# Nanobody mutations around a tryptophan of pyridoxamine 5'-phosphate oxidase

A tryptophan sits in a surface loop of our target, pyridoxamine 5'-phosphate oxidase from Actinomycetes, and the starting nanobody gathers several side chains around its large ring. Every structure here is computed, and every verdict on binding comes from a prediction about the interface, with nothing measured.

Target sequence: MATWAEFTAEQPDMAAFVESRFAADRHALIATLRRDGAPRISGVEPDFLDGELWAGMMPNSLKSRDLRRDSRFALHCMSTTASMTEAGDAKISGTAEFWNNKDDYLKNLFDRTGWQPEPEEIDLFRFDVTEVVQITVEGDEMAVLSWHEGKGTRRVSKK

Starting nanobody: QVQLQESGGGLVQAGGSLRLSCAASGHIFSIDDSGWFRQAPGKEREFVGAINSMGFLKSYADSVKDRFTISRDNAKNTVYLEMNNLKPEDTAVYYCAAPDRNGKKAHVEESWAYWGQGTQVTVSS

In silico complex, binder last:
């Protein structure tokens, strides 16, 4: 596993593109695993803070329970247009760490946003990454950049 | 489009309580994050409080903290502002607001894209 900061240090241009896609709409989709291994898709608001990737969730929500049982996740940014050719897509996969010591995060959250949850009013996760995918369209081809921890970045173009 | 409608304003004596409601109206939209602002005569509009779409993140201006409570009922697409221990300085037109997809700072007016028409709250001494 790599932290988002470690990924960013290895792939700064790709990290900047991915962050821009998740910033274009504060909502994203997260895939988590139910107890029987079936997929769950839910809304989430990812938060890139000081080089790390975070998300807060309603306490004891279904997605929070899923991640606390099986930490594997996948994130997809929201589309902001009818066409991928204008903005592209970004996907992040890895594992989520349930974060018990929330004090520093919540202070920074307040300073940046004004939100003031008490610690028991939020389940907090730090997301570590194993795969990051960037998808753009260049001319008549779809360019897929995929980074895997320990394997670097591959580029594949498709029609 | 999203339309927001406040209700529940009125005249109340100091020390009293009042509950404002903000309902989203529109074809199929539900309430996103919701903010409350107020504007007293001769003053700039100021932040009162906010609640996120899921109801677990909240924020309040210092002047109303511990007296005002924001809650929501997503089944009814309605957000509530419960105002207790009201003071004459709480007299204002109260507005509810919703962000677009880019709103990030709950206490900053520029983060809110959609606004109601406002409801008058008057607190007599």
């Amino acid at each position: 596993m790599a932290t988002w900061a470690e990924f960013t240090a290895e792939q700064p241009d790709m990290a900047a593109f991915v962050e821009s896609r998740f910033a274009a709409d504060r909502h994203a989709l997260i895939a988590t695993l139910r107890r029987d291994g079936a997929p769950r898709i839910s809304g989430v608001e990812p938060d890139f803070l000081d080089g790390e990737l975070w998300a807060g969730m309603m306490p004891n929500s279904l997605k929070s329970r899923d991640l606390r049982r099986d930490s594997r996740f996948a994130l997809h940014c929201m589309s902001t247009t009818a066409s991928m050719t204008e903005a592209g897509d970004a996907k992040i996969s890895g594992t989520a760490e349930f974060w018990n010591n929330k004090d520093d995060y919540l202070k920074n959250l307040f300073d940046r946003t004004g939100w003031q949850p008490e610690p028991e009013e939020i389940d907090l996760f730090r997301f570590d990454v194993t795969e990051v995918v960037q998808i753009t369209v260049e001319g008549d081809e779809m360019a897929v950049l995929s980074w895997h921890e320990g394997k670097g970045t591959r580029r594949v173009s498709k029609k | 489009q999203v339309q927001l409608q406040e209700s529940g304003g009125g005249l109340v004596q100091a020390g009293g309580s009042l509950r404002l409601s903000c309902a989203a109206s529109g074809h199929i939209f539900s309430i996103d994050d919701s903010g409350w602002f107020r504007q007293a005569p001769g003053k700039e509009r100021e932040f009162v409080g906010a609640i996120n779409s899921m109801g677990f993140l909240k924020s309040y201006a210092d002047s109303v903290k511990d007296r005002f409570t924001i809650s929501r009922d997503n089944a009814k697409n309605t957000v509530y502002l419960e105002m207790n221990n009201l003071k004459p300085e709480d007299t204002a037109v109260y507005y509810c607001a919703a962000p677009d997809r880019n709103g990030k700072k709950a206490h900053v007016e520029e983060s809110w894209a959609y606004w109601g028409q406002g409801t008058q709250v008057t607190v007599s001494s």

Numbering runs sequentially along each chain, without an antibody numbering scheme. The tryptophan is target W115, and all mutations are in the binder.

## S59G

This CDR2 mutation is predicted to be damaging. Binder S59 hydrogen bonds to the backbone of target G114 and rests against W115. Glycine has no side chain for either job and only grazes the loop. New contacts from CDR3 apparently do not compensate.

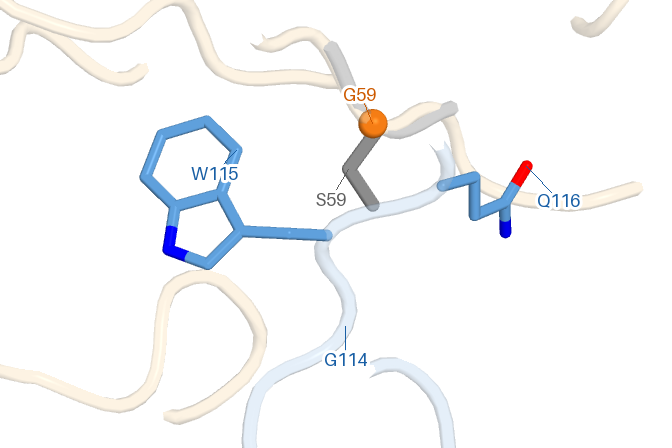
S59G beside target G114, W115 and Q116, with the old side chain in gray, the new one in orange and target residues in blue. Throughout, dashed lines are the polar contacts of just the one model drawn; the text goes by what most predictions agree on, which may be fewer bonds.

## N52Y

With N52Y, also in CDR2, the variant ranks far worse. The asparagine lies against target W115, but the tyrosine variant cannot be placed on the target with confidence. The ring may be too bulky here, although there is no reliable structure to confirm it.

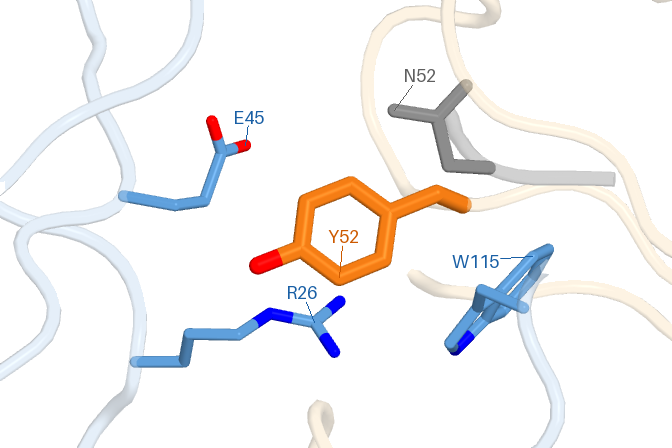
N52Y with target R26, E45 and W115.

## A106V

A106V, in CDR3, is expected to be a stronger binder. Valine keeps alanine's backbone hydrogen bond with target T113 and its contact with W115, and also reaches G114. The branched, nonpolar side chain probably fits the loop more closely, even though binder D100 and R101 lose backbone bonds to target R26. This becomes the best design so far.

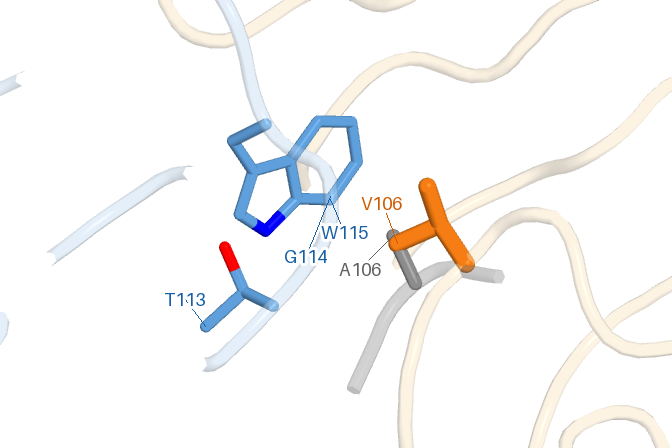
A106V with target T113, G114 and W115.

## S59D

The modelled interaction gets weaker with S59D. Aspartate still touches target W115 but loses serine's bond to the G114 backbone, and the backbone bond between binder K58 and target Q116 goes too. Neither glycine nor aspartate offers a side-chain hydrogen bond donor, which suggests that the serine hydroxyl matters.

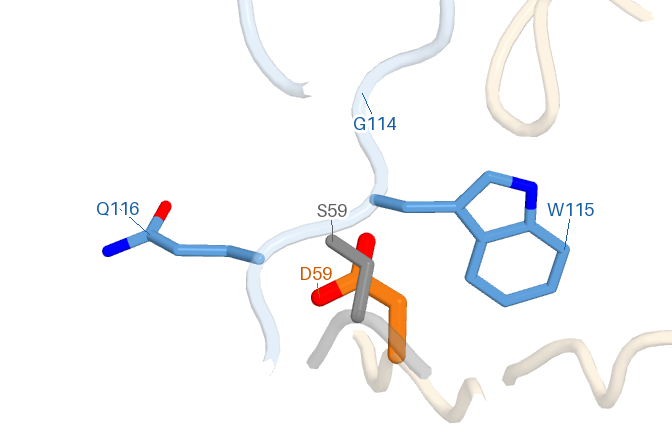
S59D with target G114, W115 and Q116.

## L57Q

The CDR2 variant L57Q ranks worse than the best design so far. Glutamine touches target W115 and P117, just as leucine does, so the change in partners cannot be the explanation. A polar amide is probably a poorer match for these two largely nonpolar rings.

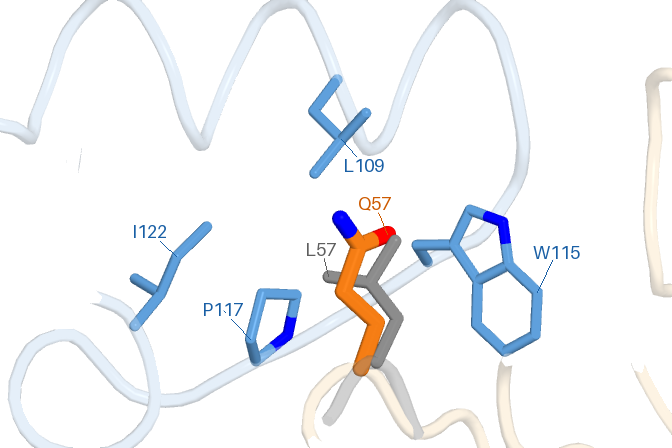
L57Q with target L109, W115, P117 and I122.

## L57P

Proline at the same position is predicted to be severely damaging. Leucine's contacts with target W115 and P117 give way to a complex too uncertain to interpret. Proline restricts the backbone and removes its amide hydrogen, so it may distort this stretch of CDR2.

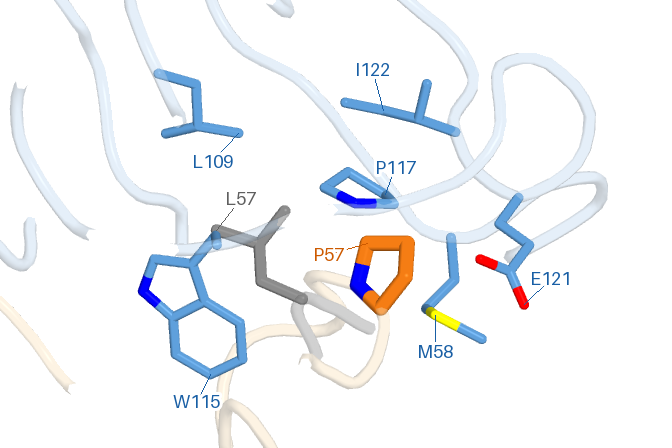
L57P with target M58, L109, W115, P117, E121 and I122.

## M54N

M54N, in CDR2, is predicted to bind more weakly. In the best design so far, the methionine lies along target G43, V44 and E45. The shorter asparagine only brushes target M58, apparently giving up those contacts without finding a substantial partner.

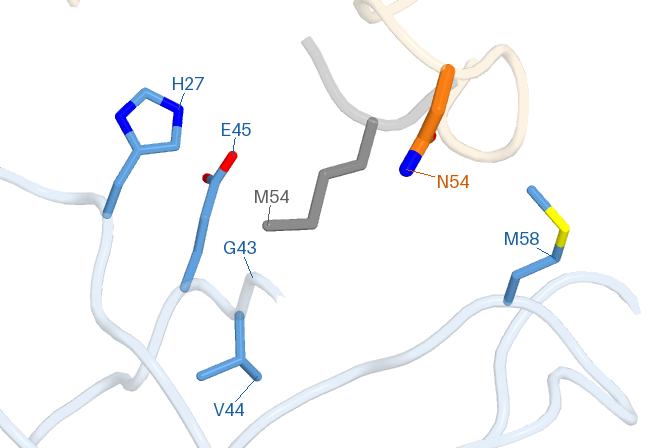
M54N with target H27, G43, V44, E45 and M58.

## D33S and K105P

Together, D33S in CDR1 and K105P in CDR3 rank far worse. Serine keeps a contact with target W115 but loses aspartate's salt bridge to R26. Proline still touches target T113 but loses lysine's hydrogen bond to the D111 backbone. Either loss could matter, and this variant cannot separate them.

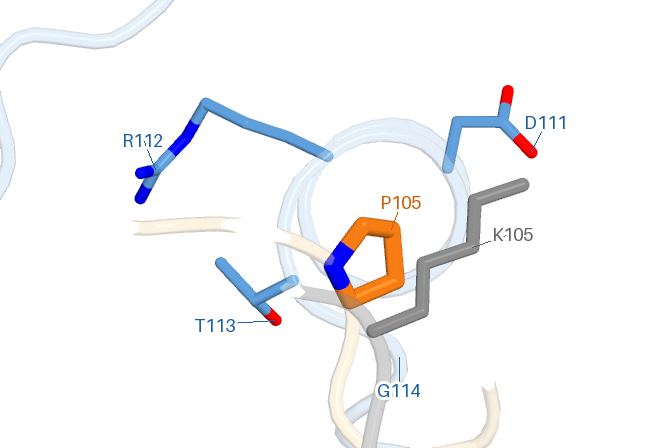
K105P with target D111, R112, T113 and G114.

## M54E

The modelled interaction gets stronger with M54E. Glutamate trades methionine's contacts with target G43, V44 and E45 for a salt bridge to target K63. Unlike asparagine, it has the reach and charge to pair with that lysine, which probably explains their different outcomes. The best design so far now carries A106V and M54E.

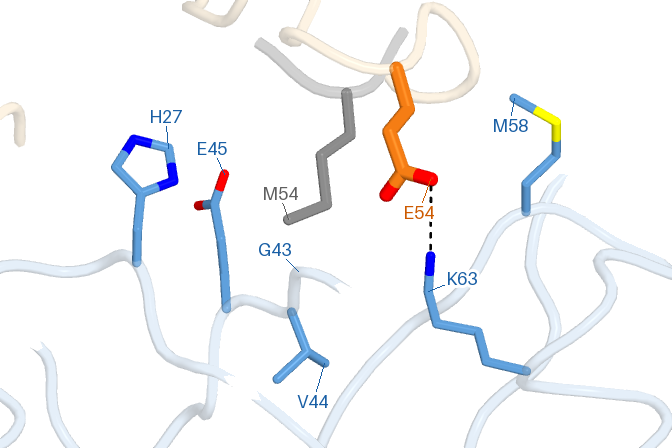
M54E with target H27, G43, V44, E45, M58 and K63.

## I31T and K105R

I31T in CDR1 and K105R in CDR3 are predicted to be tolerated, leaving the ranking about the same. Binder I31 has no consistent partner, and threonine only skims target H27. Arginine keeps lysine's contact with target R112 and bonds to the D111 backbone. An added hydrogen bond does not guarantee a better design, and neither mutation is carried forward.

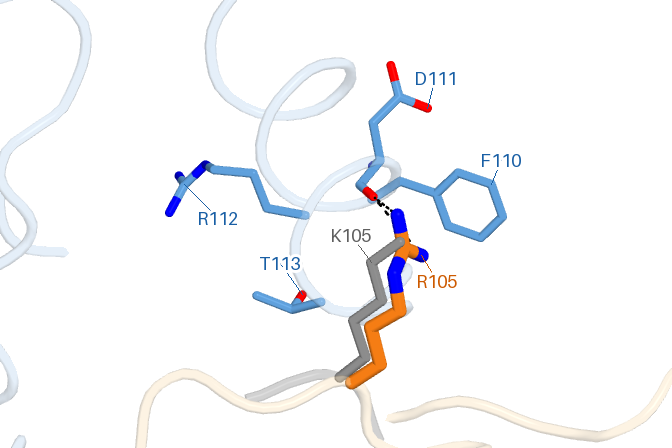
K105R with target F110, D111, R112 and T113.

## D33G

On its own, D33G is expected to give a weaker binder. The aspartate pairs with target R26 while sitting near the similarly charged E45, whereas glycine makes no lasting contact. The salt bridge seems to be worth more than relief from that repulsion, although glycine may also loosen CDR1.

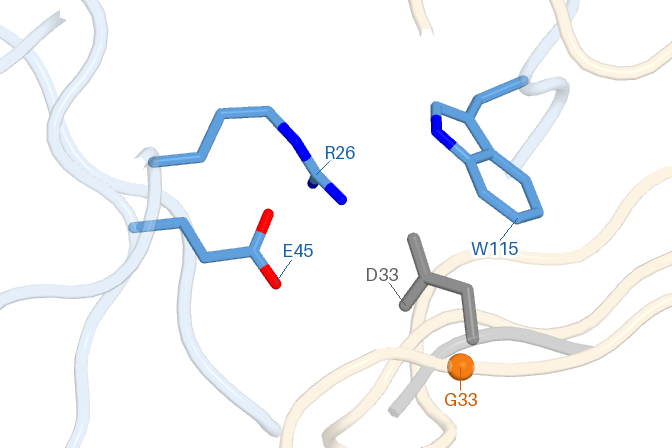
D33G with target R26, E45 and W115.

## D100Y and H107R

This pair of CDR3 mutations is predicted to be advantageous. Position 100 bonds to target R26 through its backbone both before and after the change. H107 has no stable partner in the best design so far, but the longer arginine lies against target F110 and G114 and hydrogen bonds to Q116. Those contacts offer a plausible explanation, yet neither mutation is tested alone, so the credit belongs to the pair. Both are carried forward with A106V and M54E.

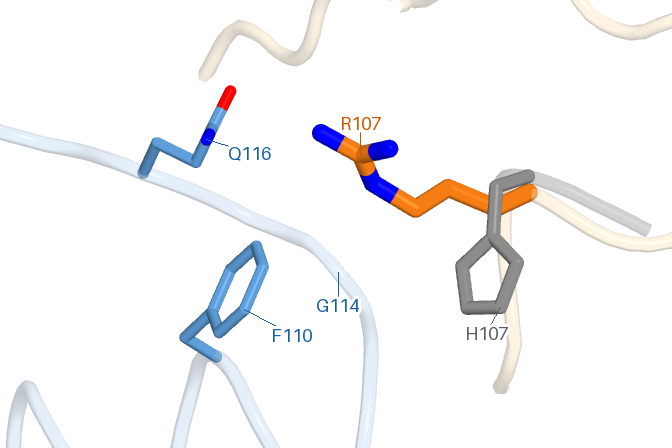
H107R with target F110, G114 and Q116.

## F56I

F56I, in CDR2, is predicted to bind much more weakly. The binder's phenylalanine spans target G56, M57, M58 and I122. Isoleucine keeps the methionines but loses target G56 and I122. Both side chains are hydrophobic, so the size and flat shape of the ring are probably what this patch needs.

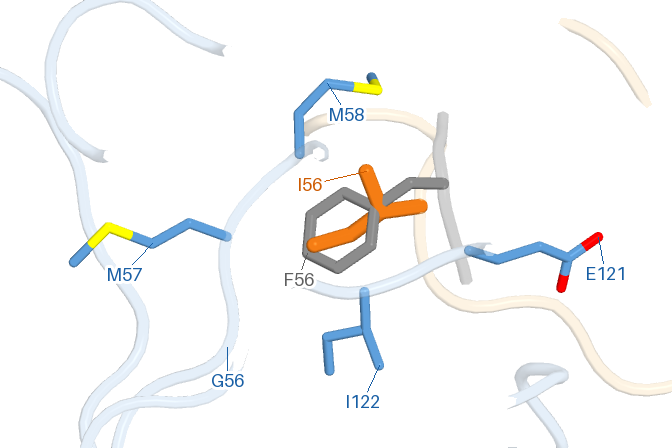
Binder F56I with target G56, M57, M58, E121 and I122.

## L57G and R101L

The variant combining L57G in CDR2 with R101L in CDR3 ranks worse. Glycine retains only a glancing contact with target W115 and P117. Leucine at 101 still touches target D25 and bonds to R26 through its backbone, but loses arginine's salt bridge to D25. The earlier results at position 57 make the glycine a suspect, without clearing R101L.

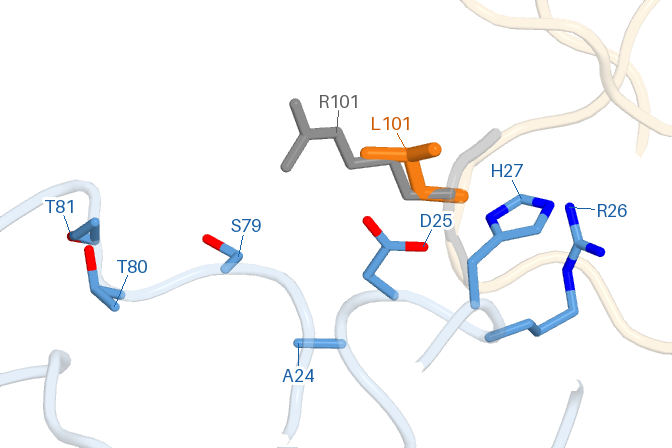
R101L with target A24, D25, R26, H27, S79, T80 and T81.

## D32Y and D33T

These neighboring CDR1 mutations are predicted to be highly damaging. Both aspartates form salt bridges with target R26, and D32 also hydrogen bonds to H27. Tyrosine finds no regular partner, while threonine touches only target W115. Binder Y60, Y100 and R101 lose contacts as well. Leaving R26 without its acidic partners is a likely cause, though each mutation's share is unknown.

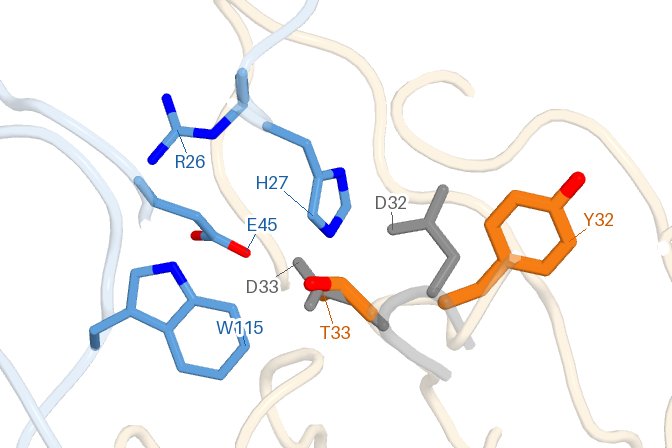
D32Y and D33T with target R26, H27, E45 and W115.

## R101K

R101K leaves the predicted binding essentially unchanged. Lysine keeps the contact with target D25 and backbone bonding to R26. The salt bridge to D25 disappears, as does the bond from binder R107 to target Q116, so neither looks essential in this variant. The mutation is not carried forward.

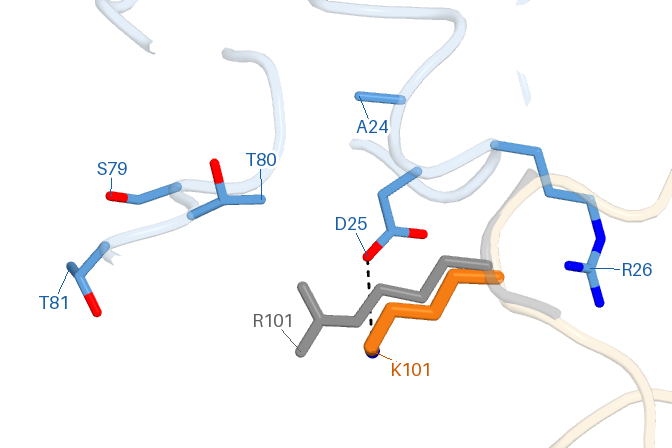
R101K with target A24, D25, R26, S79, T80 and T81.

## The resulting design

The best design overall carries M54E, D100Y, A106V and H107R. It ranks far better than the starting nanobody, and its interface is predicted with confidence.

Final nanobody: QVQLQESGGGLVQAGGSLRLSCAASGHIFSIDDSGWFRQAPGKEREFVGAINSEGFLKSYADSVKDRFTISRDNAKNTVYLEMNNLKPEDTAVYYCAAPYRNGKKVRVEESWAYWGQGTQVTVSS

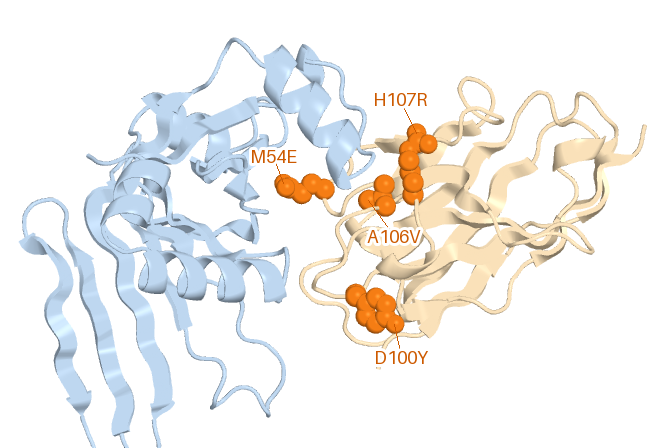
The final complex, with the target in pale blue, the binder in pale orange and the side chains that differ from the start as orange spheres.

## What this target wants from a binder

Around target W115, the predictions favor closely fitting side chains: the compact N52, the nonpolar L57 and V106, and S59 with its hydroxyl bonded to the G114 backbone. Backbone bonds from binder K58, Y60 and V106 also hold this loop. On the patch formed by target G56, M57, M58 and I122, they favor the aromatic ring of binder F56.

The preferred acidic residues face basic ones, with binder D32 and D33 at target R26 and binder E54 at target K63. Y100 and R107 are favored as a pair. Position 101 accepts lysine as well as arginine, and I31T with K105R makes little difference.

The predictions argue against tyrosine at 52, a short neutral amide at 54, a smaller aliphatic residue at 56, glutamine or proline at 57, glycine or aspartate at 59, and stripping CDR1 of its negative charge.